The target is phosphopantetheine adenylyltransferase from Microbacteriaceae.

Target sequence: MSSIAVVPGSFDPVTLGHLDVIRRAATIFDELHVLVVHNPGKSAMLPIAERVNLLQKSIDEDPEMPDNITVASWSVGLLVDYCTEVGANVLVKGIRSQIDVAYETPMVLMNRSLAGVETIFLLPEPSHSHVSSSLVRQVAALGGDVSEYVPPAVAQFLDKTRPA

Starting binder sequence: SPPVLSEKEMMDLMQRTFEERGPDAALEAIEKVMEAHGVSPDVIDDILDDFYAILERLKAERDQ

The predicted pose of the binder on its target:
Amino acid sequence: MSSIAVVPGSFDPVTLGHLDVIRRAATIFDELHVLVVHNPGKSAMLPIAERVNLLQKSIDEDPEMPDNITVASWSVGLLVDYCTEVGANVLVKGIRSQIDVAYETPMVLMNRSLAGVETIFLLPEPSHSHVSSSLVRQVAALGGDVSEYVPPAVAQFLDKTRPA
Amino acid sequence: SPPVLSEKEMMDLMQRTFEERGPDAALEAIEKVMEAHGVSPDVIDDILDDFYAILERLKAERDQ
């Protein structure tokens, strides 16, 4: 039947590196779910609804983005519970280095054990390897221009919501 | 620089810290180790979200 994969992340906010991984994953699988994971005990820059909205706008505005992508959110429960609910048996995660894989490994093995979900790692283009949501949040907090790091929808949102 | 933790060592650190000091301390301990080893910030955030969900499951089971 159809192959369904999930790209999870905080996306607080979504970056060009995230879109690169999403685009690559969307060309591999029949359906791709981009899943905003919300941790209610952790401080976030953007509400979950805004992260979902900015992801959707950024995907819609990208002319190279495949049309097989669903954006959703998940705030309670294990990531593999979402996978089971939608019939996905693959997680796709972006990585930048060997150390990233080493620290992902416990979760990869646990998810396989819990639900038979496998994990695939993709690398974004090297030009996006230095961009992170954390860097974007830091630059934005200092009043800096983040347009090189994020989709236009995110840059416009952050510019409109800055205090005078 | 400190050596990279193995899968077992990372799980042991999380479990020991959870048992002794609770879930927030466990997440902080893992976060500090990953930062010290240069894990990508987005990967750190994703791993912490995954562990948060696990710790919440464990808390619910203990409270029953």

All structures and binding effects described here are computed predictions, not laboratory measurements.

What does M10I do in the binder's first helix, where methionine lies against target Y103 and P106? The modelled interface improves greatly, and this variant becomes the running best. Isoleucine keeps both partners, while binder L5, E7 and I54 gain contacts with target Y103, T105 and L78, respectively. The shorter, stiffer side chain may fit the two rings more snugly and let the whole binder settle closer.

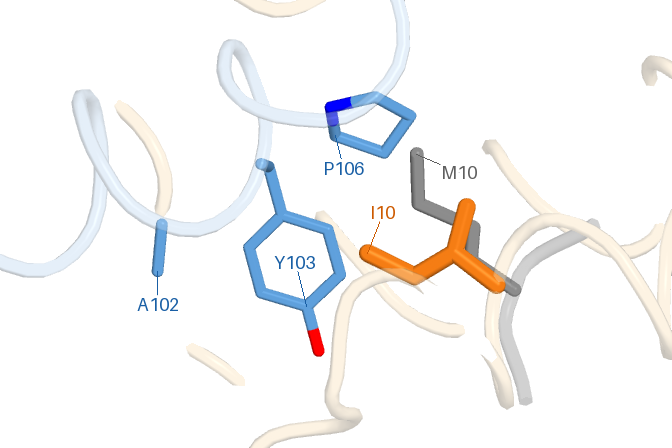
M10I beside target A102, Y103 and P106, with the old side chain gray, the new one orange and target residues blue. In every panel, a dashed line is a polar contact in that particular model; some don't hold up in repeat predictions, and the text doesn't count them.

Binder H37, in the second helix, touches target I99 and Y103 and hydrogen-bonds to the latter. How does H37S fare? It ranks about the same, so the running best keeps histidine. Serine loses I99 but still touches and hydrogen-bonds to Y103, which suggests that reaching I99 from here adds little.

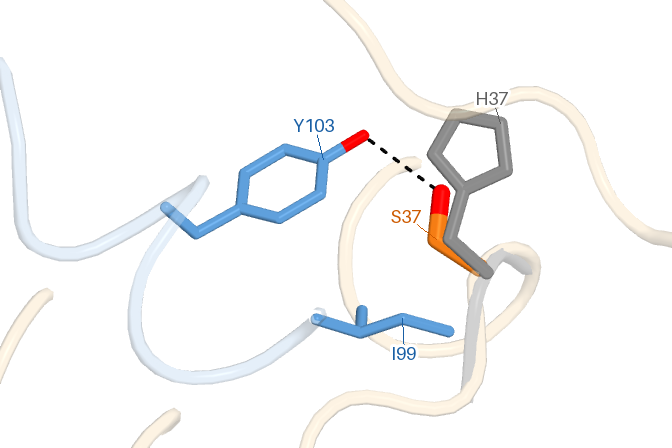
H37S with target I99 and Y103.

What follows from M11F, at a first-helix methionine resting on target P106 and M110? Computed binding goes down, and the change is dropped. Phenylalanine meets the same residues, but binder E7 loses contact with target T105. The rigid ring may displace the helix where flexible methionine can adapt.

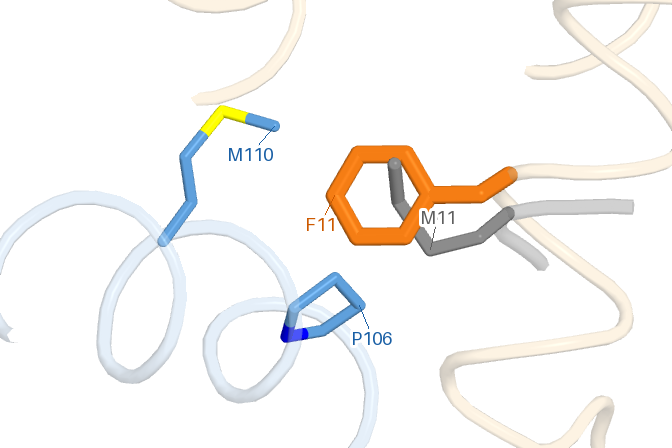
M11F next to target P106 and M110.

In the binder's third helix, D49 hydrogen-bonds to target S10, touches V37 and forms a salt bridge with K42. Binder Y52 meets target N39 and P40, and binder A53 meets target L78. What is the effect of D49Y+Y52Q+A53Y? The variant is a far poorer predicted binder and is discarded. Y49 reaches target V37, H38, S75 and the G77 backbone but gives up S10 and K42. Q52 loses target N39, Y53 adds target G77, and some contacts near the binder's N-terminus disappear. Bulky rings replacing small side chains may shift the binder, though no single change can be blamed.

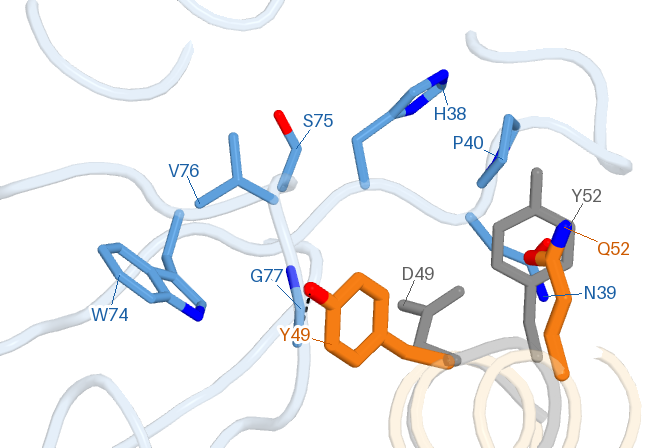
D49Y+Y52Q among target H38, N39, P40, S75 and G77.

How does E7A+H37R+I47V compare, given that binder E7 touches target T105, P106 and L109, binder H37 meets target I99 and Y103, and binder I47 meets target Y103 and E104? The combination is predicted to be tolerated, with no gain, and the running best stands. A7 retains only P106 and V47 only E104, while R37 reproduces histidine's contacts, hydrogen bond included. The lost contacts seem dispensable, unless the changes offset one another.

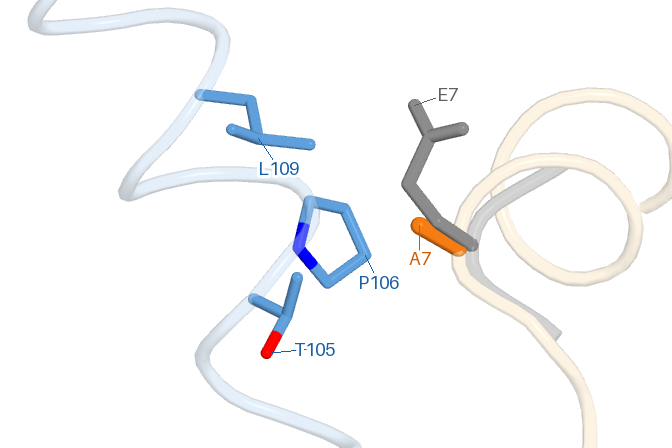
E7A with target T105, P106 and L109.

Binder D50, in the third helix, forms a salt bridge with target K93 and touches M107, but also lies near the like charge of target E104. What happens with D50F? The modelled interface deteriorates sharply, so aspartate stays. Phenylalanine contacts target M107 and M110, but the salt bridge is gone, and binder F51 and I54 both lose M107. Pairing with the lysine probably outweighs the nearby repulsion, and the ring may also crowd its neighbors.

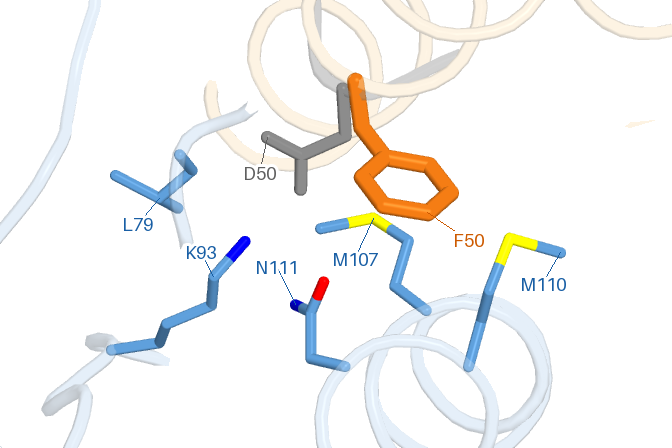
D50F amid target L79, K93, M107, M110 and N111.

What about D49N, which makes an amide of the binder acid facing target S10, V37 and K42? Computed binding holds roughly steady, and the change is not adopted. Asparagine loses the K42 salt bridge but keeps S10 and V37 and adds a hydrogen bond to target N39. Binder D45 also gains one to S10. These new bonds may compensate for the missing charge.

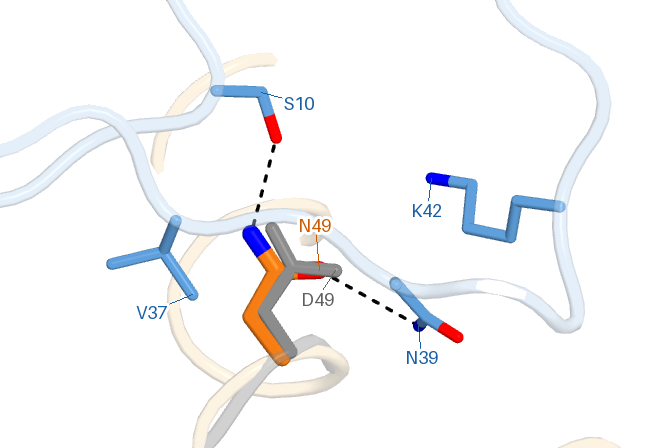
D49N with target S10, V37, N39 and K42.

Binder L5, in the opening loop, touches target Y103 and makes a backbone hydrogen bond to it, while binder M34 meets the same tyrosine from the second helix. With binder D49 still facing target S10, V37 and K42, where does L5Y+M34G+D49N rank? It ranks far lower and is set aside. Y5 only grazes target I99 and A102, G34 scarcely reaches Y103, and binder V4 loses target I99 and Y103. N49 keeps S10 and V37. Since D49N alone is tolerated, disruption around Y103 by one or both of the other changes is the likelier cause.

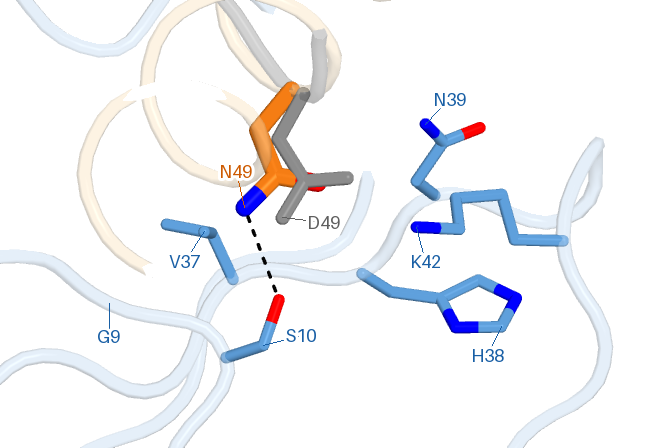
D49N near target G9, S10, V37, H38, N39 and K42.

Does I47L matter, at a third-helix position lying against target Y103 and E104? The modelled interface is about as good as before, and isoleucine is retained. Leucine keeps both partners, and binder D46 gains a hydrogen bond to the backbone of target S10. The exact branching of this aliphatic side chain appears unimportant, consistent with the earlier variant containing valine.

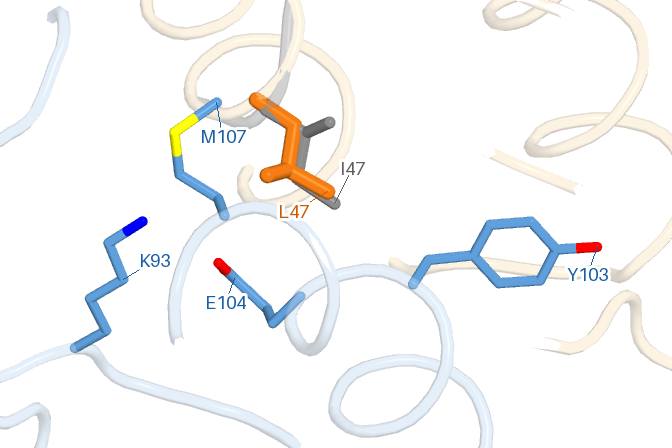
I47L beside target K93, Y103, E104 and M107.

Binder S40, in the loop before the third helix, hydrogen-bonds to target D100 through both side chain and backbone. Binder D46 brushes target P8, G9 and S10, and binder D49 engages target S10, V37 and K42. What comes of S40M+D46E+D49G? This is a poorer predicted binder, so the running best is unchanged. M40 touches target R96 but keeps only the backbone bond to D100. E46 forms a salt bridge with target K93 while approaching the like-charged E104, and G49 merely skims target N39. The polar contacts lost at positions 40 and 49 may outweigh the gains, and glycine may also loosen the helix.

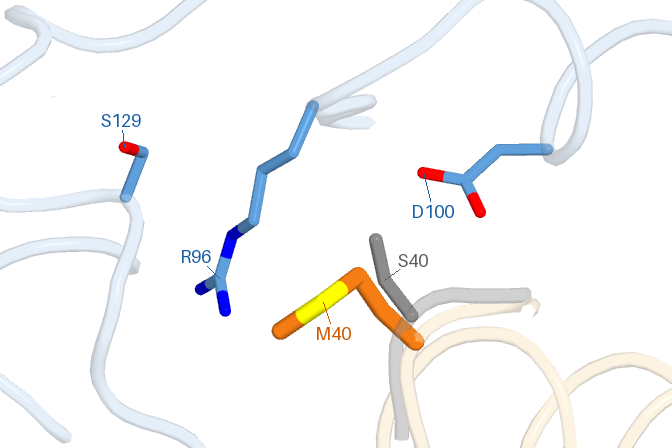
S40M with target R96, D100 and S129.

What does V4S+D49W+Y52F do, when binder V4 lies on target I99 and Y103, binder D49 faces target S10, V37 and K42, and binder Y52 meets target N39 and P40? Computed binding goes down steeply, and none of the changes is kept. S4 loses I99 and F52 loses N39. W49 spreads across target V37, H38, N39, W74 and L79 and bonds to the H38 backbone, but abandons S10 and K42. As with tyrosine here, broader contact may be a poor substitute for those polar partners, although neither ring is tested alone.

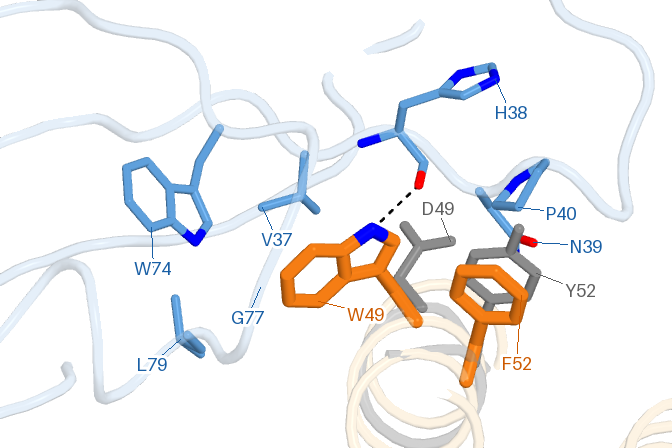
D49W+Y52F among target V37, H38, N39, P40, W74 and L79.

Binder H37 contacts target I99 and Y103, binder S40 bonds to target D100, and binder I47 sits against target Y103 and E104. How does H37W+S40Y+I47R turn out? It is predicted to be severely damaging and is rejected. The binder cannot be placed reliably on the target, so there are no contacts to explain the result. Crowding from three larger side chains is one possibility.

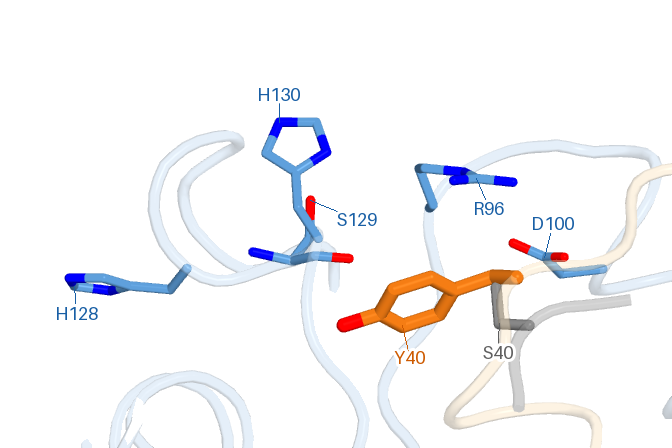
S40Y with target R96, D100, H128, S129 and H130.

What is the result of I10A+M34Q+F51L, where binder I10 touches target Y103 and P106, binder M34 also touches Y103, and binder F51 touches target M107? The variant ranks far lower and is not carried forward. A10 makes no lasting contact, L51 hardly reaches M107, and Q34 still meets Y103. Binder V4 also loses its contacts, and binder L5 its backbone hydrogen bond. Reduced hydrophobic bulk plausibly loosens the cluster around Y103. That would fit the sensitivity of position 10 seen with M10I, but the three effects cannot be separated.

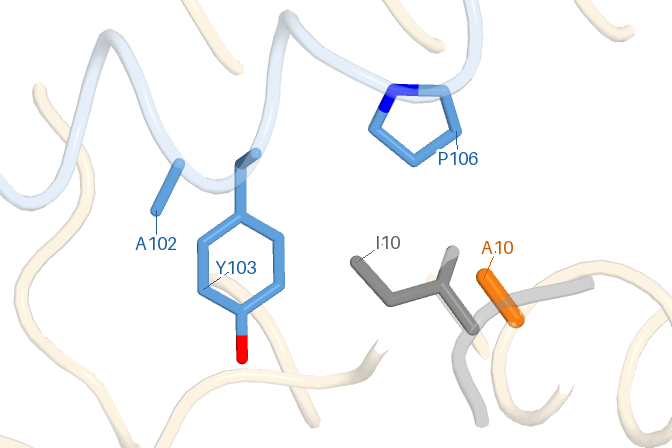
I10A beside target A102, Y103 and P106.

Binder V4 rests on target I99 and Y103. In the third helix, binder D45 forms a salt bridge with target R137, and binder I54 contacts target L78, M107 and M110. How does V4P+D45E+I54L fare? Computed binding goes up, and all three changes enter the running best. P4 adds target A102 to valine's partners, and E45 preserves the salt bridge. L54 only brushes its neighbors, and binder M11 loses target M110. Proline may stiffen the loop in a useful shape, or the longer glutamate may reach R137 more comfortably, but no variant isolates either.

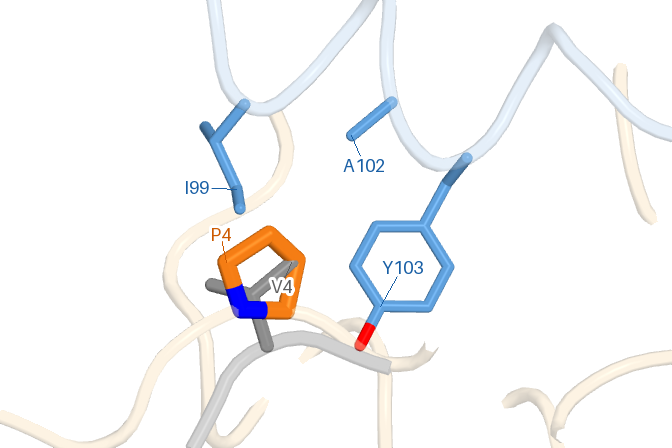
V4P with target I99, A102 and Y103.

What happens with E28A+H37Q+D49N, given that binder E28 in the second helix has no stable target contact, binder H37 meets target I99 and Y103, and binder D49 faces target S10, V37 and K42? The ranking is essentially level, leaving the running best in place. A28 still has no steady partner, and Q37 touches both residues without the hydrogen bond to Y103. N49 again trades the K42 salt bridge for a hydrogen bond to target N39. Neither lost interaction appears essential.

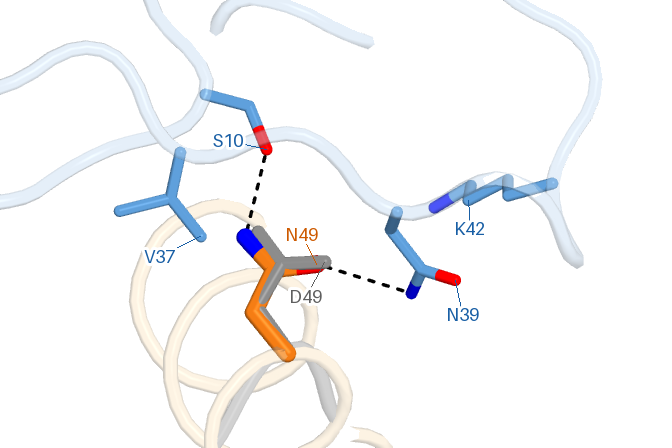
D49N alongside target S10, V37, N39 and K42.

Binder V43, early in the third helix, lies against target D100 and E104. What does adding a hydroxyl through V43T do? The change is predicted to be tolerated but brings no advantage, so valine remains. The similarly shaped threonine keeps both contacts and hydrogen-bonds to D100. That bond may only repay the cost of stripping water from the polar groups.

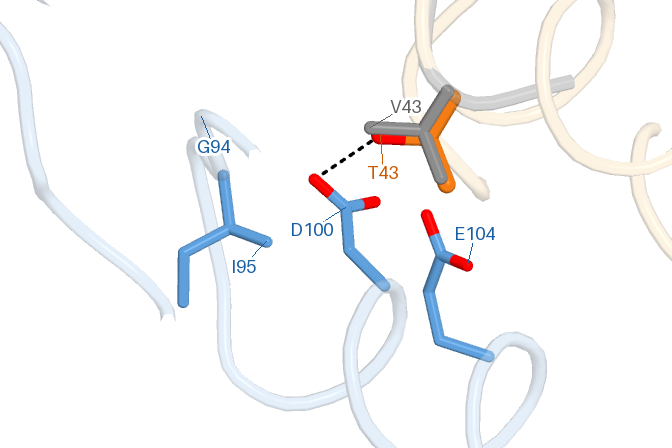
V43T near target G94, I95, D100 and E104.

The best design overall carries V4P+M10I+D45E+I54L. It is a far better predicted binder than the starting design, and its interface is modelled with confidence.

Final binder sequence: SPPPLSEKEIMDLMQRTFEERGPDAALEAIEKVMEAHGVSPDVIEDILDDFYALLERLKAERDQ

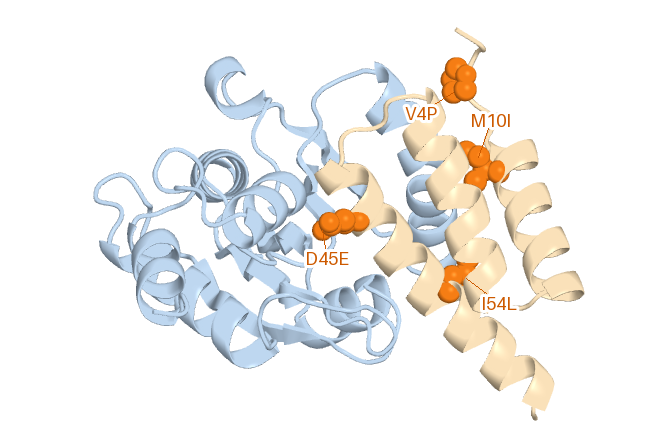
The whole final complex, with the target pale blue, the binder pale orange and the side chains that differ from the start as orange spheres.

The predictions favor a binder that surrounds target Y103 and nearby I99 and P106 with close-fitting, mostly nonpolar side chains. Isoleucine at binder position 10 has the clearest support, within a cluster that includes binder P4, L5, V33, M34 and V39. Proline at 4 is favored only as part of a set with E45 and L54. Methionine is preferred to phenylalanine at 11, whereas 37 accepts several polar residues, 43 takes valine or threonine, and 47 accepts various aliphatic side chains.

Along the third helix and the loop before it, the favored design matches the target's polar groups. Binder S40 and D42 hydrogen-bond to target D100 and H18, respectively, and binder E45, D50 and R57 pair with target R137, K93 and D81, although positions 42 and 57 are never varied. Binder position 49 suits aspartate or asparagine, either of which bonds to target S10, and binder F51 covers target M107.

The predictions disfavor replacing the acid at binder position 50 with phenylalanine. On the less direct evidence of combined changes, they also disfavor large rings or glycine at 49, reduced bulk at 10 or 34, and enlarging 37, 40 and 47 together. Extra contacts alone do not promise better predicted binding, particularly when they come at the expense of the cluster around target Y103 or of established polar pairs.